Nanobody design against a molybdopterin synthase sulfur carrier subunit

The target is the molybdopterin synthase sulfur carrier subunit from Heyndrickxia.

Target sequence: MIKVMLFAQLREQVGEAEIKIDAFEGSVKDLLDYLLEKYSLLNIENLMIAVNEEFSPTDTVLQKGDVVALIPPVSGG

Starting nanobody, numbered sequentially rather than by an antibody scheme: QVQLVESGGGLVQPGRSLRLSCAASGYDGTFFRMAWYRQAPGKQRELVASIYTDGFTNYADSVKGRFTISRDNGKNTVYLQMNSLKPEDTAVYYCNVGRDKYWGQGTQVTVSS

In silico complex, binder last:
Amino acid sequence: MIKVMLFAQLREQVGEAEIKIDAFEGSVKDLLDYLLEKYSLLNIENLMIAVNEEFSPTDTVLQKGDVVALIPPVSGG
Amino acid sequence: QVQLVESGGGLVQPGRSLRLSCAASGYDGTFFRMAWYRQAPGKQRELVASIYTDGFTNYADSVKGRFTISRDNGKNTVYLQMNSLKPEDTAVYYCNVGRDKYWGQGTQVTVSS
């Protein structure tokens, strides 16, 4: 199982602050592809990705028990 | 070493049905995403349907309402029920697991009168 923490516009689009995925295998990119398909997410450019509180590239392979934070950019005006 | 074996292809008349199966072996676990793709001669390989471990599915618009993807997680096996087949469905059908990582050899489906 992995846990996905959703912030800002992602939290609004999904309707939840966190999701648990039991039988996940793959990278952060695979996770993002799944979420885009399932929740019809749009305009999620330049996401910051943290795995277990460490900023990580999208090709990071996820392990059982990982916590992934998906952090959209903050609009600075 | 992961091995994928497709079966169930063949020659059928328009309006008939076929059921494709793909069994994956050599993997210790459950594939998160399993999918069927197809490629007609001279065309790019295209997604037909995909299914995730939680049962969420996607279909190409051209097959919605006619094709149904399903899976048996305990056997790492994915199925494609193809109803109301049309000549346009003629292609080699490929099983895919691990998104773009593992592919079968393909099974030919020909729909012709």
């Amino acid at each position: 199982m992995i846990k996905v923490m959703l912030f800002a516009q992602l939290r609004e689009q999904v309707g939840e602050a966190e999701i648990k995925i039991d039988a996940f295998e793959g990278s952060v990119k695979d996770l993002l592809d799944y979420l885009l398909e399932k929740y019809s997410l749009l305009n999620i450019e330049n996401l910051m990705i943290a795995v277990n509180e460490e900023f990580s590239p999208t090709d990071t392979v996820l392990q059982k028990g990982d916590v992934v934070a998906l952090i959209p950019p903050v609009s600075g005006g | 070493q992961v091995q994928l074996v497709e079966s169930g292809g063949g020659l059928v008349q328009p309006g008939r049905s076929l059921r494709l199966s793909c069994a994956a072996s050599g993997y210790d676990g459950t594939f998160f995403r399993m999918a069927w793709y197809r490629q007609a001669p001279g065309k790019q390989r295209e997604l037909v349907a995909s299914i995730y471990t939680d049962g969420f599915t996607n279909y190409a618009d051209s097959v919605k309402g006619r094709f149904t993807i399903s899976r048996d997680n305990g056997k790492n096996t994915v199925y494609l029920q193809m109803n109301s087949l049309k000549p346009e469905d003629t292609a080699v059908y490929y099983c895919n697991v691990g998104r773009d990582k593992y592919w079968g050899q393909g099974t030919q489906v020909t729909v012709s009168s």

All structures and binding effects here are computed estimates, untested by experiment.

1. The first mutant combines F32K and Y52F. In the starting binder, Phe32 of CDR1 rests against target Ile21, Phe24 and Tyr34, while Tyr52 of CDR2 contacts target Tyr34 and hydrogen-bonds to Glu37. The predicted change in binding is a large decrease. No reliable complex emerges, plausibly because a charge enters a hydrophobic patch and a bonding hydroxyl disappears.

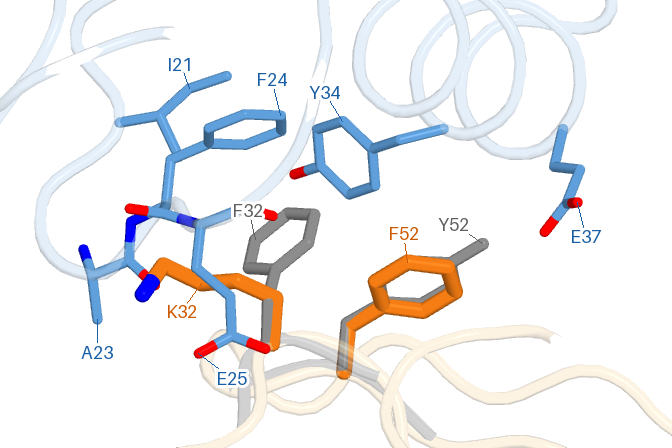
F32K and Y52F laid onto the earlier pose near target Ile21, Phe24, Tyr34 and Glu37, with old side chains gray, new ones orange and target residues blue. Dashes in these pictures mark polar contacts in a single prediction; the text goes by what most predictions agree on, which may be fewer bonds.

2. T30V and K101R alter binder Thr30, which grazes target Glu25, and Lys101, which has no lasting contact. The pair is expected to leave binding about as it is. Val30 only brushes target Ala23 and Arg101 finds no steady partner, which may explain the indifference. Neither edit is kept.

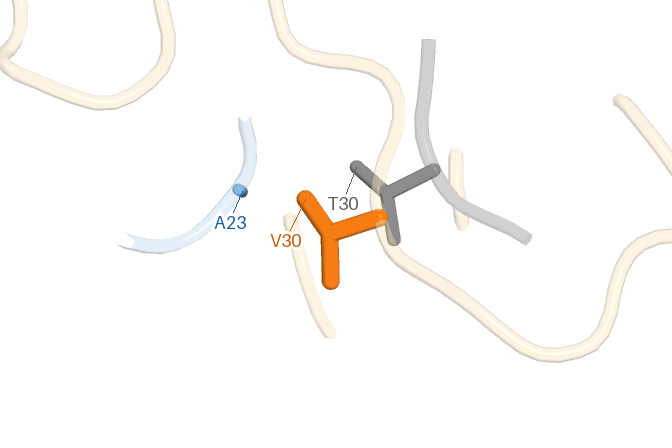
T30V beside target Ala23.

3. G98S and K101R both lie in CDR3, where Gly98 lightly touches target Glu25 and Lys101 is unengaged. Predicted affinity after these edits is improved, and both are carried forward. Ser98 hydrogen-bonds to target Glu25, while Arg101 still lacks a steady partner. Binder Phe32 and Tyr52 gain packing against target Glu25 and Glu37, respectively. A small hydroxyl donor suits a carboxylate and could explain the gain, although G98S is not tested alone.

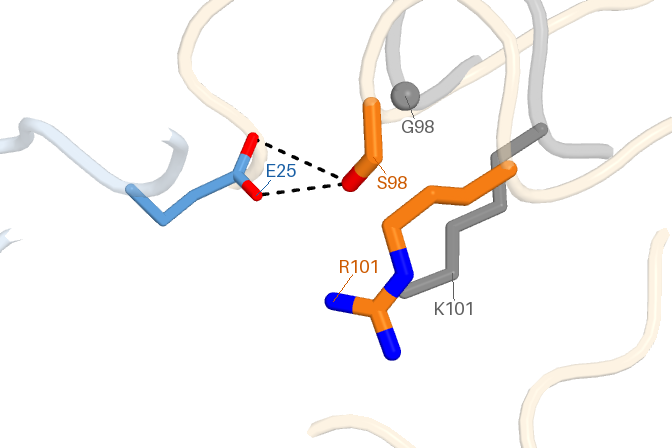
G98S and K101R with target Glu25.

4. This mutant carries T53M, F56Y and R99Y. Binder Thr53 lies against target Ala23, Phe56 against target Glu37 and Lys38, and Arg99 forms salt bridges with Asp30, Asp33 and Glu37 on the target helix. The computed effect on binding is a steep drop from the best design so far. The binder cannot be placed reliably. Lost charge pairing or added bulk could be responsible.

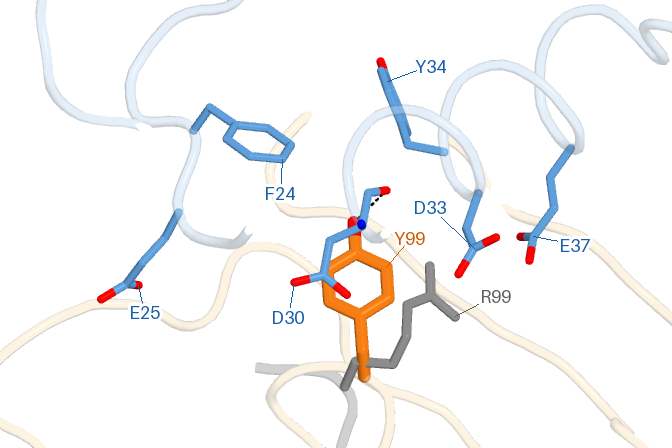
R99Y near target Asp30, Asp33 and Glu37.

5. The edits are F32W, D54M and S98R. Binder Phe32 occupies the hydrophobic patch, Asp54 hydrogen-bonds to target Tyr34 and pairs with Lys38, and Ser98 bonds to target Glu25. Together the edits are expected to weaken binding greatly. No dependable arrangement is found. The larger side chains may crowd the interface, and methionine cannot replace aspartate's salt bridge.

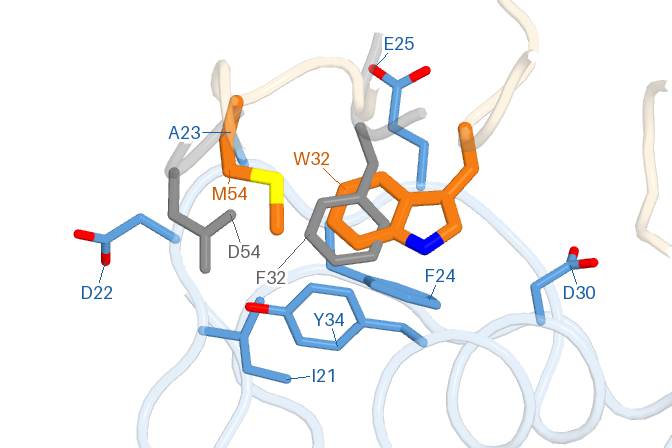
F32W and D54M near target Ile21, Phe24, Glu25 and Tyr34.

6. T30I, F31Y and R99G change binder Thr30, which skims target Ala23 and Glu25, Phe31, which skims Glu25, and Arg99, which bridges to the target's acidic helix. Modelled affinity after these edits is improved, and all three join the best design so far. Tyr31 and the unedited Tyr27 now press against target Glu25, while Ile30 and Gly99 make only glancing contact. The Arg99 bridges vanish, but binder Arg101 gains one to target Asp30. Removing one arginine may make room for the other, though no single edit can be credited.

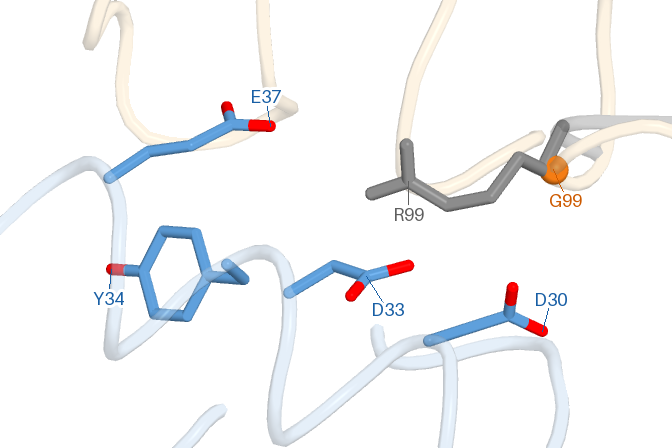
R99G opposite target Asp30, Asp33, Tyr34 and Glu37.

7. F32Y adds a hydroxyl to the binder ring facing target Ile21, Phe24 and Tyr34, and Y52F removes the one bonded to target Glu37. The predicted result is a large loss of binding. The model settles on no clear complex. Burying a polar group, losing a hydrogen bond, or both could make these conservative swaps costly.

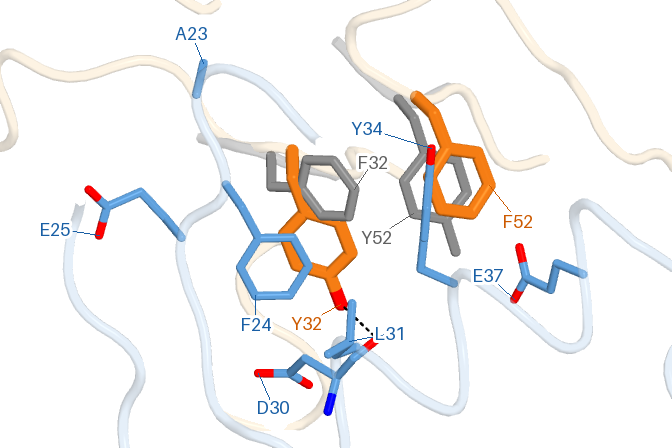
F32Y and Y52F near target Phe24, Tyr34 and Glu37.

8. In the mutant with Y52F, T57A and S98G, the replaced Tyr52 and Ser98 are hydrogen-bond partners of target Glu37 and Glu25, whereas Thr57 has no stable contact. These edits are expected to weaken binding sharply. The binder's placement becomes uncertain, perhaps because it gives up bonds to both the target's helix and its loop.

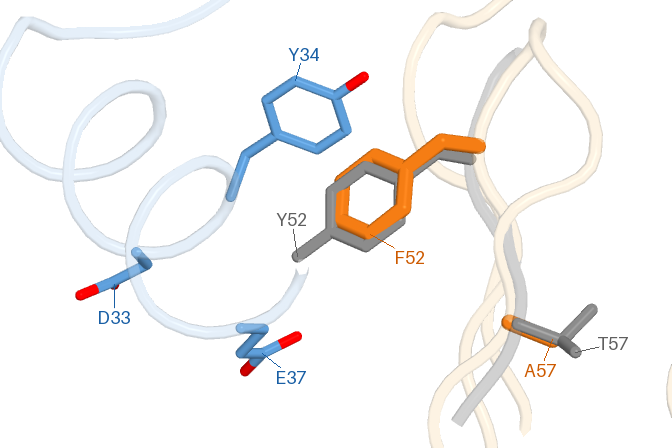
Y52F and T57A with target Asp33, Tyr34 and Glu37.

9. F32H and D54P replace the binder's ring in the hydrophobic patch and its partner for target Tyr34 and Lys38. Computed affinity afterward is greatly reduced, with no trustworthy geometry to inspect. Histidine is more polar than phenylalanine, and proline removes a charge while constraining the CDR2 backbone, so either might disrupt the fit.

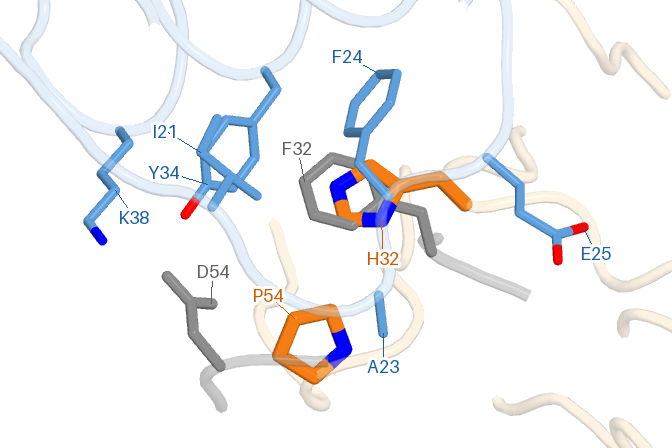
F32H and D54P near target Ile21, Phe24, Tyr34 and Lys38.

10. Next come Y31S, S50A and G99L. Binder Tyr31 leans on target Glu25, while Ser50 and Gly99 just reach target Glu37 and Asp30, respectively. The modelled change in binding is a large decrease. Leu99 packs against target Asp30 and binder Tyr27 gains a hydrogen bond to Glu25, but Ser31 scarcely meets the target and Ala50 disengages. Binder Phe32 loses its packing and backbone hydrogen bond to target Glu25, and Thr53 loses its packing on target Ala23. The looser grip on this loop seems to outweigh the new contacts.

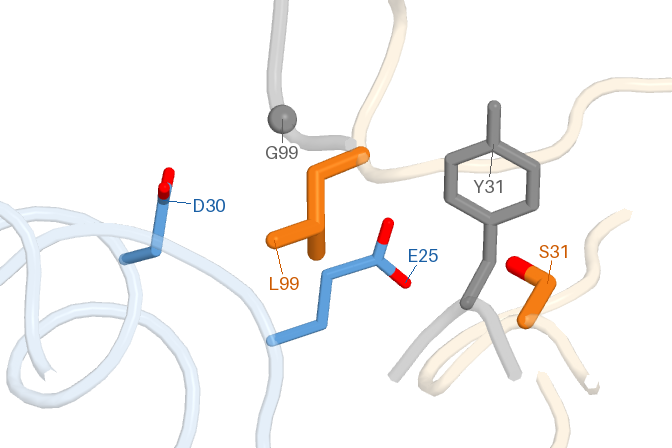
G99L and Y31S with target Glu25 and Asp30.

11. Y31D, Y52R and G99A replace the binder tyrosine on target Glu25, the tyrosine on target Tyr34 and Glu37, and the glycine near target Asp30. The set is expected to weaken binding severely. No convincing complex forms. Both rings are gone, and the new aspartate may be repelled by target Glu25.

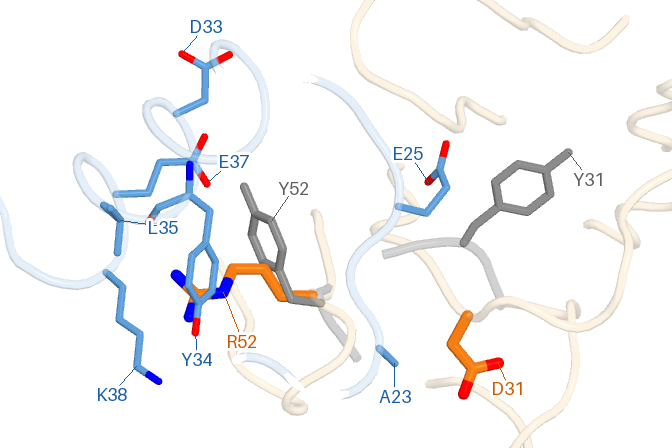
Y52R and Y31D laid onto the earlier pose near target Glu25, Tyr34 and Glu37.

12. Y31S and F56Y alter binder Tyr31, resting on target Glu25, and Phe56, resting on target Glu37 and Lys38. Predicted affinity after the pair is much lower, and the binding geometry is unresolved. Serine probably gives up packing, as in mutant 10. The added hydroxyl at position 56 may also hurt, but its effect is not isolated.

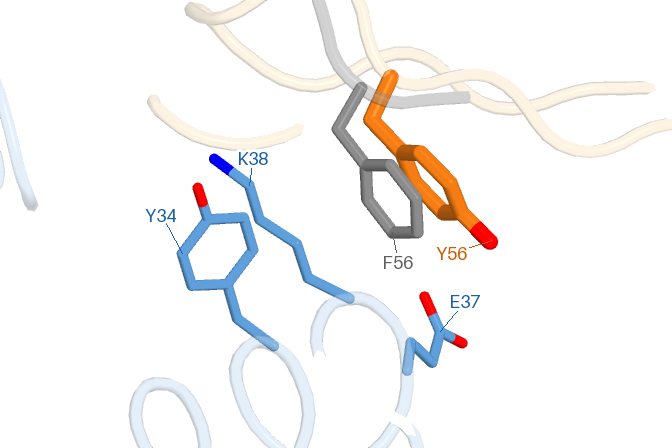
F56Y beside target Tyr34, Glu37 and Lys38.

13. This mutant has I30V, Y52R and R101M. Binder Ile30 grazes target Glu25, Tyr52 engages target Tyr34 and Glu37, and Arg101 forms salt bridges with target Glu25 and Asp30. The computed change in binding is a large decrease. New contacts cannot be assigned, but methionine has no charge to offer the acids, and a flexible arginine may be a poor substitute for a flat ring.

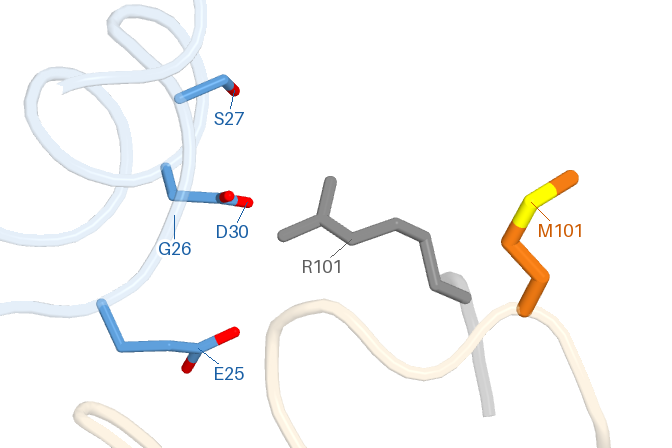
R101M laid onto the earlier pose near target Glu25 and Asp30.

14. Y27F, Y52D and R101F affect binder Tyr27, lying against target Glu25, along with Tyr52 on the target helix and the salt-bridging Arg101. The combination is expected to weaken binding greatly. The model finds no firm placement. Adding an acid near target Glu37 while removing a positive charge probably suits this acidic surface poorly.

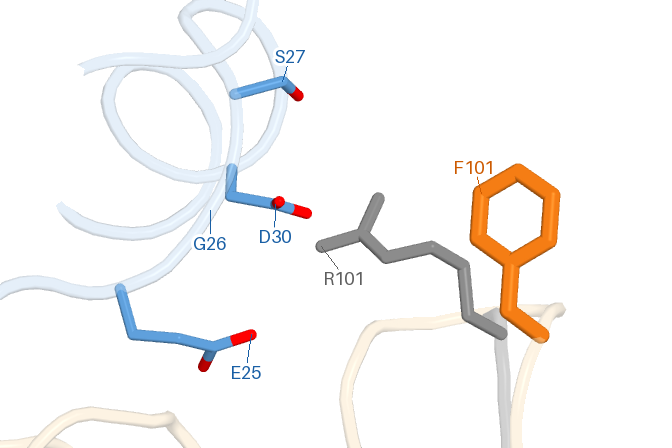
R101F laid onto the earlier pose near target Glu25, Gly26, Ser27 and Asp30.

15. T53K and S98N enlarge binder Thr53, which sits against target Ala23, and Ser98, which bonds to target Glu25. Modelled affinity after these edits is strongly reduced. Lys53 merely brushes target Asp22 and Ala23, and Asn98 does not keep the hydrogen bond. Binder Tyr31 also loses its packing, Phe32 its backbone bond, and Arg101 its bridge to target Asp30. Longer side chains may push the binder away from the loop.

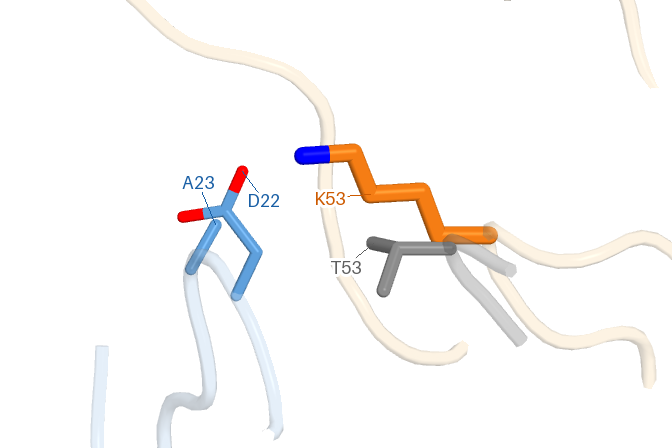
T53K beside target Asp22 and Ala23.

16. With Y27R, Y52F and T53I, the binder changes residues that contact target Glu25, Tyr34 and Glu37, and Ala23, in that order. The predicted effect on binding is a large decrease, leaving no credible complex. Every mutant containing Y52F so far fares similarly, which suggests that the hydroxyl matters, although other edits always accompany it.

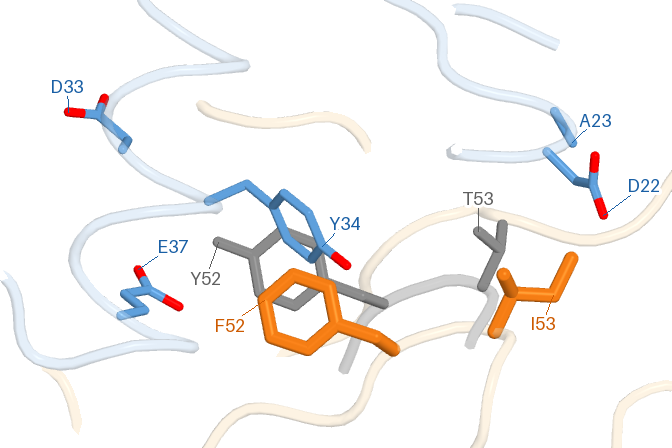
Y52F and T53I near target Ala23, Tyr34 and Glu37.

17. F32I, Y52S and G99K replace both binder rings that meet target Tyr34, plus the glycine near target Asp30. They are expected to weaken binding substantially. The nanobody docks differently, with Ile32 against target Phe55 and Ile71, and Ser52 and Lys99 grazing target Glu53 and Glu54. The shift suggests that the rings help define the original site, though the added lysine may contribute.

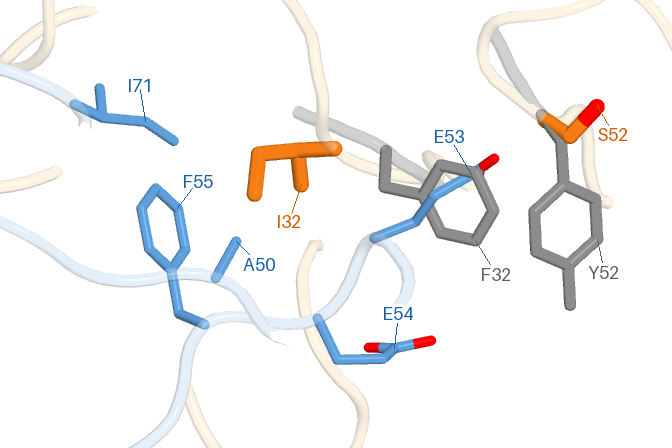
F32I and Y52S near target Glu53, Phe55 and Ile71, with the old binder laid onto the new pose.

18. Y52N, D54S and R101S shorten binder Tyr52, bonded to target Glu37, Asp54, bonded to target Tyr34 and Lys38, and Arg101, paired with target Glu25 and Asp30. Computed affinity afterward is far lower, and no well-defined complex results. Small neutral side chains probably lack the reach and charge to maintain these interactions.

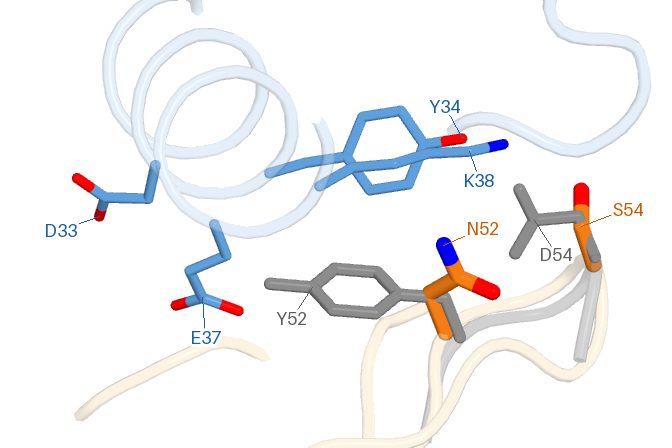
Y52N and D54S laid onto the earlier pose near target Tyr34, Glu37 and Lys38.

The best design overall is mutant 6, carrying T30I, F31Y, G98S, R99G and K101R. It is predicted to bind far better than the starting nanobody, with moderate confidence in its interface.

Final sequence: QVQLVESGGGLVQPGRSLRLSCAASGYDGIYFRMAWYRQAPGKQRELVASIYTDGFTNYADSVKGRFTISRDNGKNTVYLQMNSLKPEDTAVYYCNVSGDRYWGQGTQVTVSS

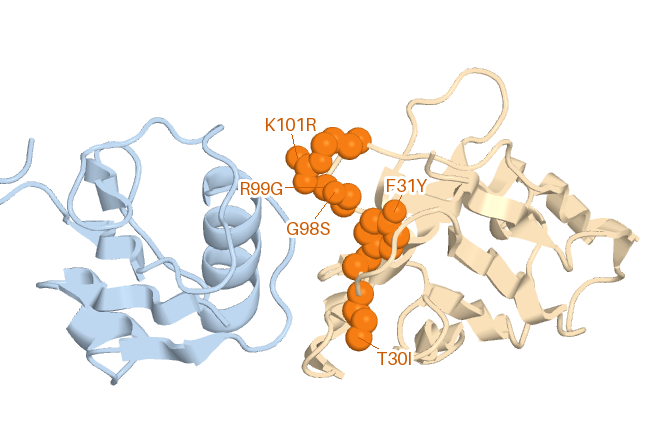
The final complex, with the target pale blue, the binder pale orange and side chains that differ from the start as orange spheres.

The predictions favor a binder that holds both the target's Ala23 to Glu25 loop and the adjoining helix. At the center, they favor a nonpolar ring, binder Phe32, against target Ile21, Phe24 and Tyr34. On the loop, binder Tyr27 and Tyr31 supply aromatic packing against target Glu25, Ser98 supplies a small hydrogen-bond donor, and compact Thr53 fits target Ala23.

Along the helix, the favored binder offers hydrogen bonds from Tyr52 and Asn58 to target Glu37, a ring at position 56 against target Glu37 and Lys38, and an acid at 54 for target Tyr34 and Lys38. With glycine at 99, binder Arg101 links target Glu25 and Asp30, while position 30 remains peripheral.

The predictions disfavor combinations that replace binder Phe32, Tyr52 or Asp54, shrink Tyr31, enlarge Thr53 or Ser98, or remove the charge of Arg101. Because the edits come in groups, these preferences are better supported as a pattern than as rules for single positions.